# Fitting an antibody to an XRE family regulator

How does an antibody grip a surface made largely of small side chains and exposed backbone? This site, on a putative XRE family transcriptional regulator from the Burkholderia cepacia complex, offers helical alanines and leucines, a glycine-containing loop and a few charges. A binder must cover the nonpolar parts without stranding polar groups.

Target sequence: MHTSKTISALRTKAKLTQKQIASALGCSQPHVHYLEHGDVKKPRTSAAMVDGLKALCAKHGVPVVQ

Starting antibody Fv: VH: QVQLVESGGGLIQPGGSLRLSCAVSGFTFSGYWQTWVRQAPGKGLEWVSVITLINITKYADSVVGRFTISRDNSKNTLYLQMNSLRAEDTAVYYCASIDVGGEPPGAFLYWGQGTLVTVSS VL: DIQMTQSPSTLSASVGDRVTITCRASQSIDTYLAWYQQKPGKAPKLLIYDASSLQSGVPSRFSGSGSGTEFTLTISSLQPDDFATYYCQQGYGKFTRTFGQGTKVDIK

Predicted structure:
Amino acid sequence: MHTSKTISALRTKAKLTQKQIASALGCSQPHVHYLEHGDVKKPRTSAAMVDGLKALCAKHGVPVVQ
Amino acid sequence: QVQLVESGGGLIQPGGSLRLSCAVSGFTFSGYWQTWVRQAPGKGLEWVSVITLINITKYADSVVGRFTISRDNSKNTLYLQMNSLRAEDTAVYYCASIDVGGEPPGAFLYWGQGTLVTVSS
Amino acid sequence: DIQMTQSPSTLSASVGDRVTITCRASQSIDTYLAWYQQKPGKAPKLLIYDASSLQSGVPSRFSGSGSGTEFTLTISSLQPDDFATYYCQQGYGKFTRTFGQGTKVDIK
């Protein structure tokens, strides 16, 4: 999963704000911002976060970005 | 056809342990916050615990340190491990799912039928 | 914790009556309030979310209003199916949820 691009796809295709994504996942909006716009070379997305983003994508009919 | 089915309730002595399960079908289990809500006989509803999409867990003060919520997304199943049970834990236990489409997350949209836990000497 | 207080605890009403149930929060919860109906031996059913939004499949005789600390559920013309217990619930907490103590609506 490409975490940054997947979050961007949720915002652009499902029209969700970072705050709405954070609220749905149960994390902070600054954390979602970091995952979307932070250092993309860091492999820091936890398995729980990957699973949560996949689930949110499935719920909204948004393809996960590989 | 949405279905949530609780199981594992029964009669237990104070200090005992019990594990509840909630089997879910008819919606994307992993896409909802999953919760336990309980109701003592003749009393109102009490929120017990929640687990988020990313497995953050929270508990009511009355159960923290004694109860553990967990889930297995591969089995579409929610769990509640209840330890050090007390008489005041006697209740019908409902699993319920929160739709997280808004901010803050929505209300308790889907409910199971409940399973009775009786803690008595 | 945010405490939710309902009034009245019990009311008696006749079919056709207008019924109003009040819910008060111990602090402002904006519009983050839901209403549920529960019949004996059954799970609660969501009626109203976000203070005033009608859940799909709920009859239009149900309505909700309020914001901040004071909220009402109104049944414009009580029907036989409406004799039940009603609960309010705050959704303002990031994780915690609390319910009012319930209002039982009995046949007069």

Numbering is sequential along each chain. Initially, VH W33 and T52 hydrogen-bond to the backbone of target A24 and L25, respectively. VH L53 and I54 cover target L25, and VH D99 forms a salt bridge with target K59.

All structures and binding changes here are computed predictions, not measurements. Each mutant is built from and compared with the reference, the best design so far.

## VH T28F and E103K

Is this mutant worth synthesizing for tighter binding? Yes, the prediction favors it. VH T28 has no steady partner, whereas phenylalanine lies against target A55 and A58, whose methyl groups suit a flat ring. VH E103 grazes target K19 and Q20; lysine makes no lasting contact but may relieve an unfavorable charge. Either swap could be responsible, and both enter the reference.

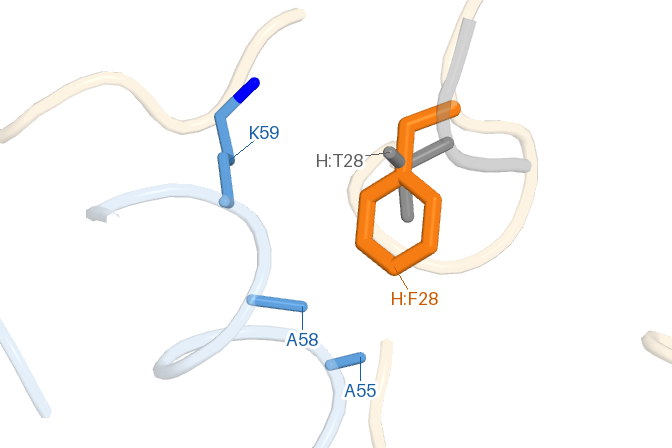
VH T28F, with the old side chain gray, the new one orange, and target A55, A58 and K59 blue. Throughout, dashed lines are the polar contacts of just the one model drawn; the text counts only contacts that most of the models share.

## VH T52M

True or false: this mutant and the reference bind about equally? False; predicted binding is far worse. Methionine still rests on target G26, but threonine's hydrogen bond to the target L25 backbone disappears, and VH W33 leaves target G26. VH I54 gains a backbone hydrogen bond, apparently too little compensation.

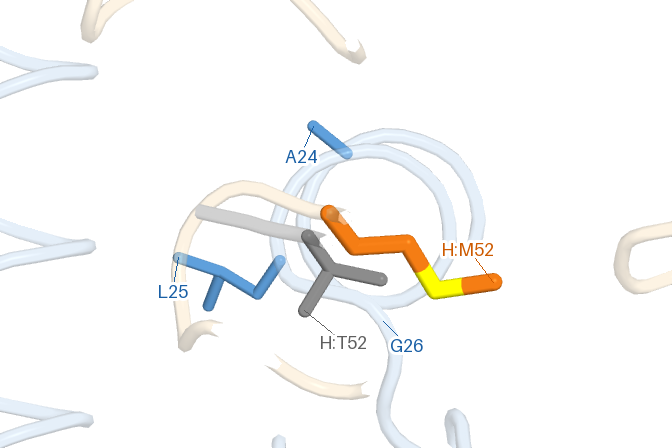
VH T52M beside target A24, L25 and G26.

## VH W33E and P104E

Are these swaps deleterious to binding? Yes, severely so in the prediction. VH W33 bonds to the target A24 backbone and covers A24 and G26, while VH P104 only brushes target S23. The mutant cannot be placed reliably. Losing the indole is a plausible cause, though replacing proline may also loosen its loop.

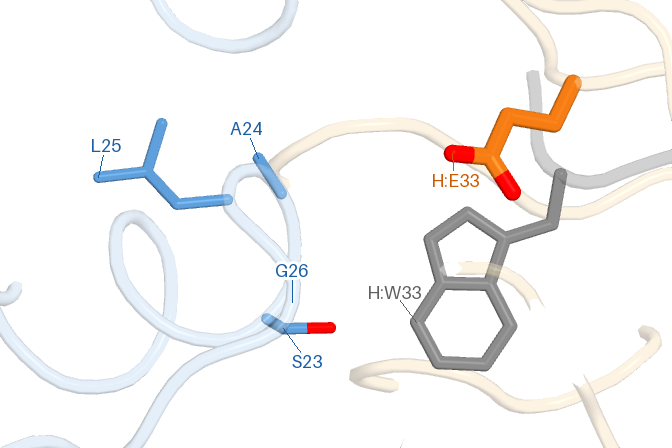
VH W33E near target S23, A24, L25 and G26.

## VH V100L and VL F95N

Would you expect these swaps to help engagement? No, they should hinder it. VH V100 sits against target A24 and K59; leucine instead makes just a backbone hydrogen bond to K59. VL F95 covers target G26, which asparagine hardly reaches. Both swaps sacrifice nonpolar contact, so either may explain the decline.

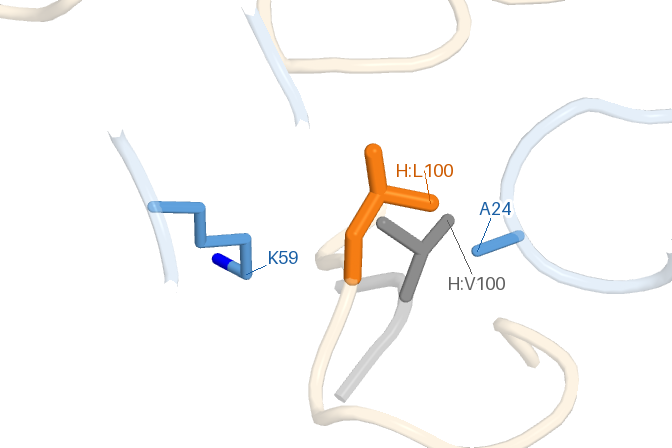
VH V100L with target A24 and K59.

## VH G31L and I56Y

Is binding lower or higher after these swaps? Much lower, by prediction. VH G31 skims target A55 and K59. Leucine settles against A55, but VH F28 loses target A55 and A58, suggesting competition for space, and VH V100 loses target K59. Tyrosine at VH 56 grazes target G26, just as isoleucine does.

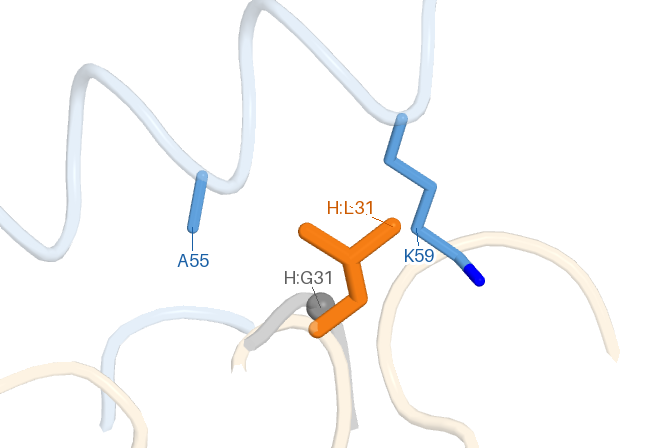
VH G31L beside target A55 and K59.

## VH T52M and I56T

Does this pair affect binding? It seems to: predicted binding improves. VH M52 again gives up the hydrogen bond to target L25. However, VH T56 nestles against target G26 and bonds to its backbone, which isoleucine's side chain cannot do. VH L53 also gains a backbone bond with target L25.

Since T52M alone fares far worse, I56T accounts for the rescue, probably by returning a hydroxyl to this stretch of backbone. Both swaps join the reference.

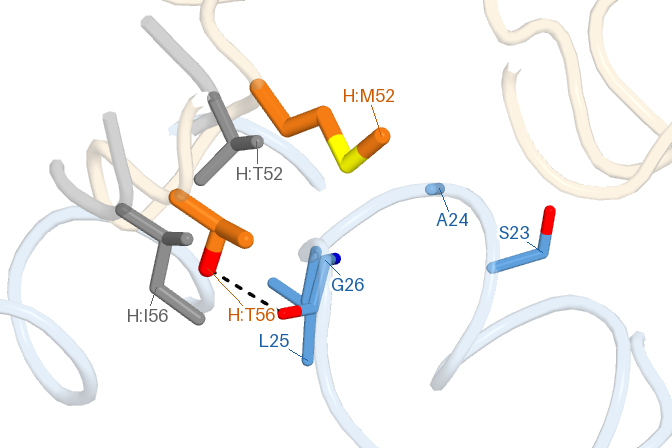
VH T52M and I56T along target S23, A24, L25 and G26.

## VH F28T and K103E

Is this mutant worth making for tighter binding? No, it is expected to bind far worse. Restoring the starting residues removes the ring from target A55 and A58 and ends lysine's light contact with target L16 and Q20. This supports the earlier pair of swaps without separating their contributions.

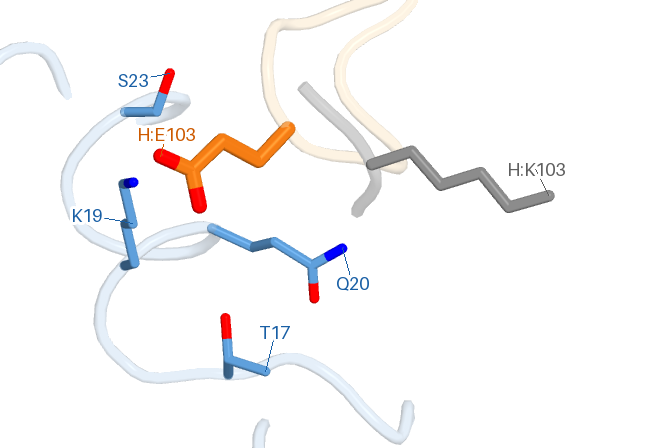
VH K103E with target T17, K19, Q20 and S23.

## VH L53F and G102M

True or false: these swaps leave binding about the same? False; the computed result is far worse, with no dependable bound arrangement. VH L53 fits among target A24, L25 and L56, and VH G102 makes a backbone hydrogen bond to target Q20. A rigid ring may overfill the first spot, or methionine may disfavor a turn that glycine permits.

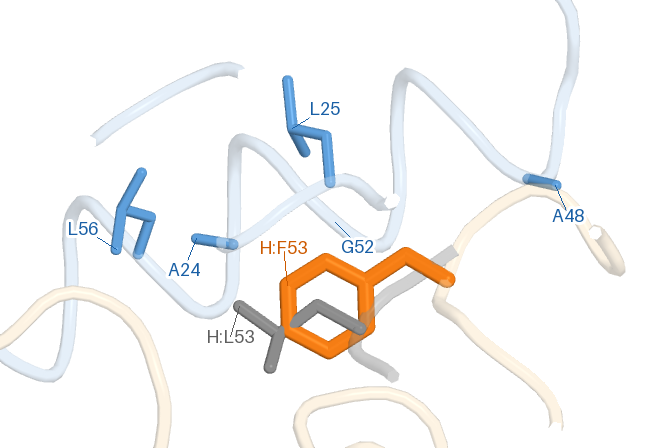
VH L53F among target A24, L25, A48, G52 and L56.

## VH F28N and D99P

Do these swaps harm binding? Yes, the predicted loss is large. They remove both the ring on target A55 and A58 and the salt bridge to target K59, and proline may distort its loop. The mutant's placement is uncertain, and neither swap can be singled out.

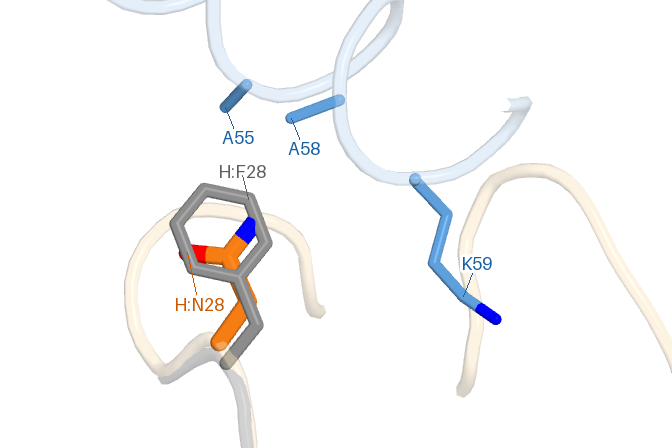
VH F28N, overlaid on the reference pose, near target A55, A58 and K59.

## VH S30D and Y32P

Should this pair help the antibody engage? No, it is predicted to hinder it greatly, leaving no trustworthy pose. VH S30 only brushes target A55, but VH Y32 lies along target K59. Proline removes that aromatic surface, while aspartate may be repelled by nearby target D51.

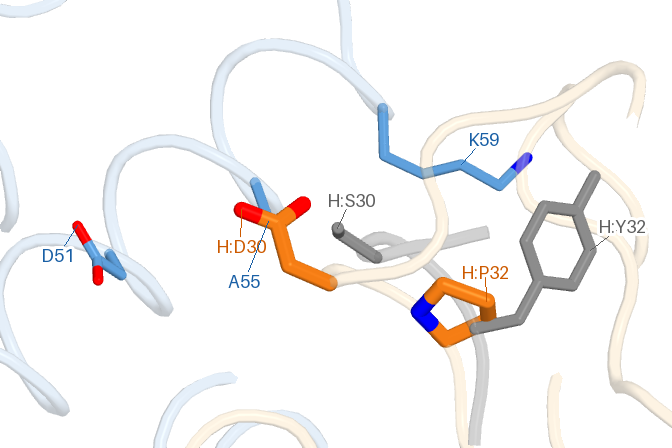
VH S30D and Y32P, overlaid on the reference pose, with target D51, A55 and K59.

## VH G31R and I54M

Does binding fall or rise with these swaps? Modelled binding falls sharply, and the new contacts cannot be read reliably. VH I54 touches target L25, G26, A48 and M49, and flexible methionine may fill that space less well than branched isoleucine. Alternatively, arginine may crowd VH position 31, as leucine seems to.

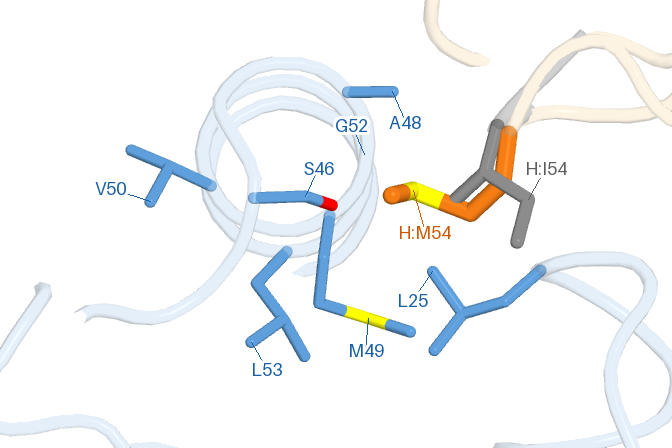
VH I54M, overlaid on the reference pose, near target L25, A48, M49 and G52.

## VH K103T

Does this swap affect binding? It appears to: predicted binding weakens. Lysine only grazes target L16 and Q20, and threonine actually sits more closely against Q20, so the contacts do not explain the loss. Lysine's charge or reach may matter.

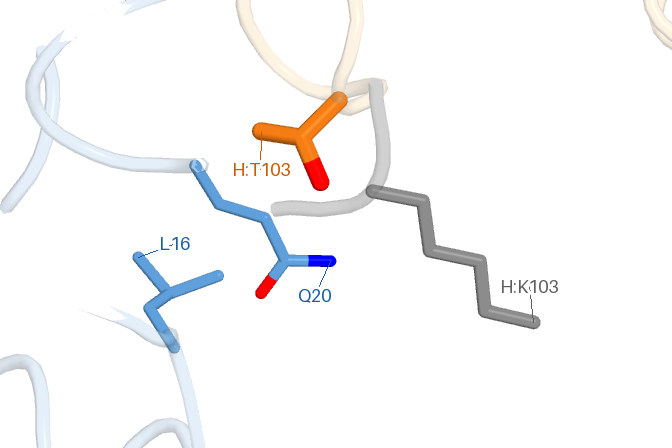
VH K103T beside target L16 and Q20.

## VH S30R

Is this mutant worth synthesizing for a tighter grip? Likely so; predicted binding improves. Serine scarcely touches target A55, whereas arginine reaches target D51. No salt bridge appears, but the opposite charges plausibly help. VH V100 also gains target L56 and K59, and VH K103 gains target H60. This mutant becomes the reference.

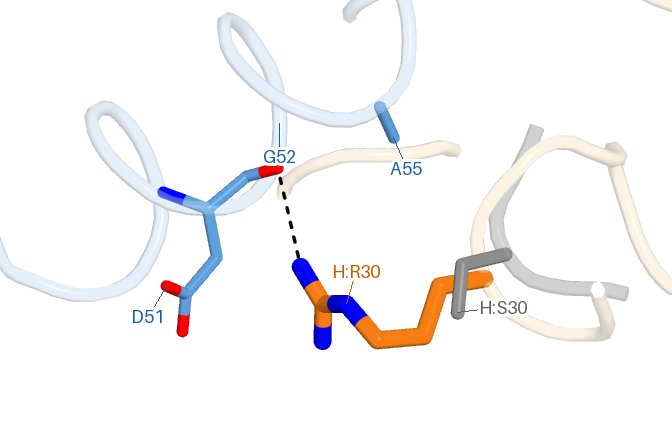
VH S30R with target D51, G52 and A55.

## VH N55S and G106F

True or false: this mutant binds about as well as the reference? False; it is predicted to bind far worse. Neither position steadily touches the target, before or after. Yet VH W33 loses its packing against target A24, and VH V100 trades target L56 and K59 for A24, suggesting altered loop shapes.

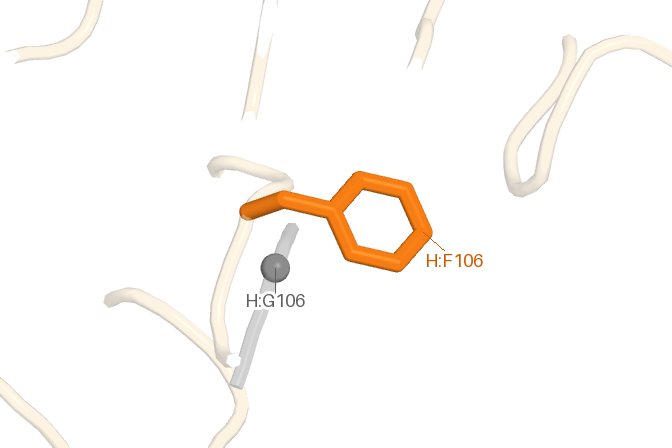
VH G106F, with no target residue close enough to draw.

## VL Y32E

Is this swap deleterious to binding? Yes, according to the prediction. Neither tyrosine nor glutamate holds the target directly, but VH R30, V100 and K103 lose their packing against target D51, L56 and H60, respectively. The tyrosine may support the VH loops, or the added charge may disturb them.

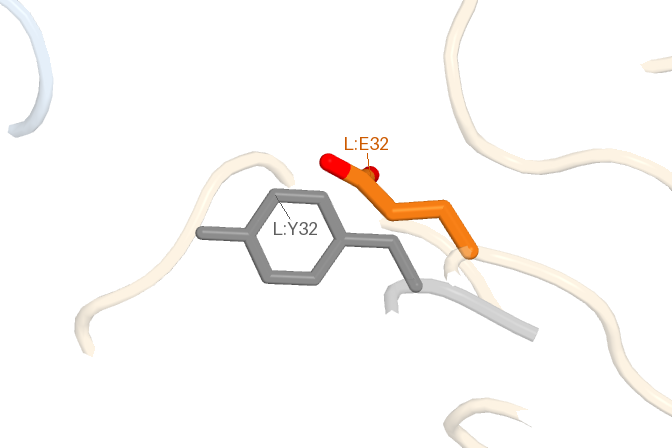
VL Y32E, with no target residue in drawing range.

## VH N55S

Would you expect this swap alone to help engagement? No, it should hinder it. Neither side chain has a steady target partner, but VH V100 again shifts from target L56 and K59 to A24, and VH K103 loses its hydrogen bond to the target A14 backbone. The effect is presumably indirect. It is milder than with VH G106F included, suggesting that phenylalanine adds its own penalty.

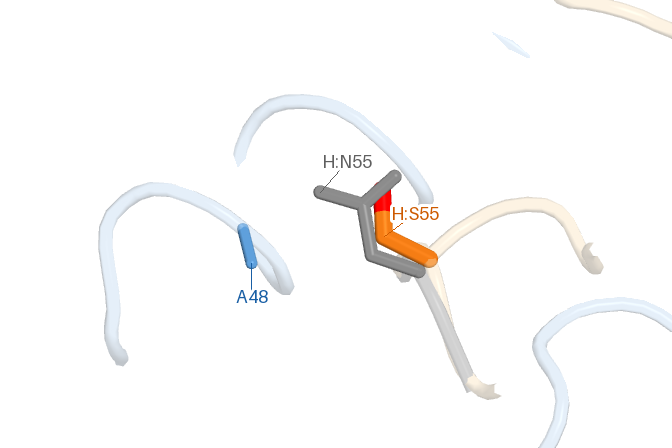
VH N55S near target A48.

## VH P104K

Is binding lower or higher after this swap? Lower, as modelled. Neither residue keeps contact with the target. VH G101 gains a backbone hydrogen bond to target H60, but VH R30 leaves target D51, VH V100 leaves target L56, and VH Y32 loses its hydrogen bond to target K59. Proline's rigidity may help position the interface.

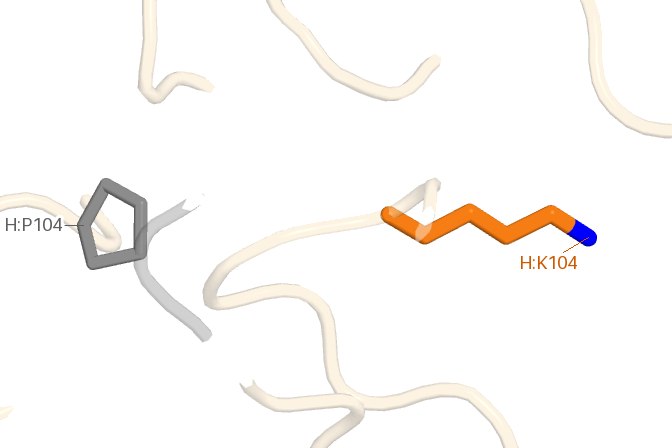
VH P104K, with the old binder overlaid on the new pose and no target residue close enough to draw.

## What this target wants

The best design carries VH T28F, S30R, T52M, I56T and E103K, and is predicted to bind far better than the start, with a confidently modelled interface.

Final sequence: VH: QVQLVESGGGLIQPGGSLRLSCAVSGFFFRGYWQTWVRQAPGKGLEWVSVIMLINTTKYADSVVGRFTISRDNSKNTLYLQMNSLRAEDTAVYYCASIDVGGKPPGAFLYWGQGTLVTVSS VL: DIQMTQSPSTLSASVGDRVTITCRASQSIDTYLAWYQQKPGKAPKLLIYDASSLQSGVPSRFSGSGSGTEFTLTISSLQPDDFATYYCQQGYGKFTRTFGQGTKVDIK

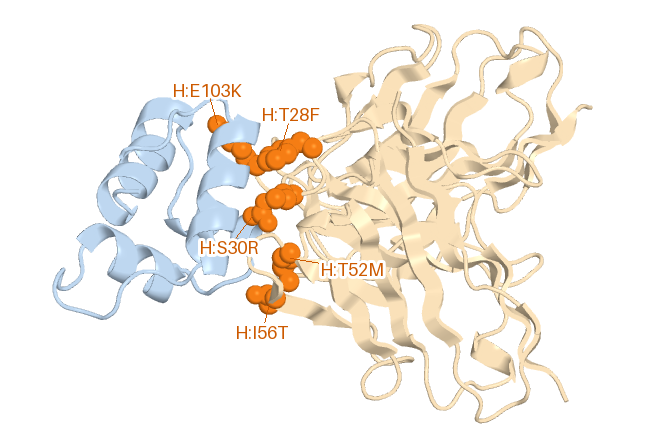
The final complex, with the target pale blue, the binder pale orange, and side chains that differ from the start as orange spheres.

The predictions favor hydrogen bonds to the backbone of target A24, L25 and G26, surrounded by nonpolar packing. That means an indole at VH 33, branched aliphatic side chains at VH 53 and 54, and a small hydroxyl-bearing residue at VH 56 when VH 52 is methionine.

Along the neighboring helix, they favor VH R30 beside target D51, an aromatic VH F28 over target A55 and A58, and VH Y32, D99 and V100 around target K59. VH 103 does best as lysine, which finally reaches target A14, L16 and H60. Several of these preferences rest on paired swaps and remain tentative.

The predictions argue against bulk at VH 31, 102 or 106, proline at VH 32 or 99, and leaving both VH 52 and 56 without a hydroxyl. Every mutant that adds an acidic residue also fares worse. VH N55, VH P104 and VL Y32 appear worth keeping, even though none steadily touches the target.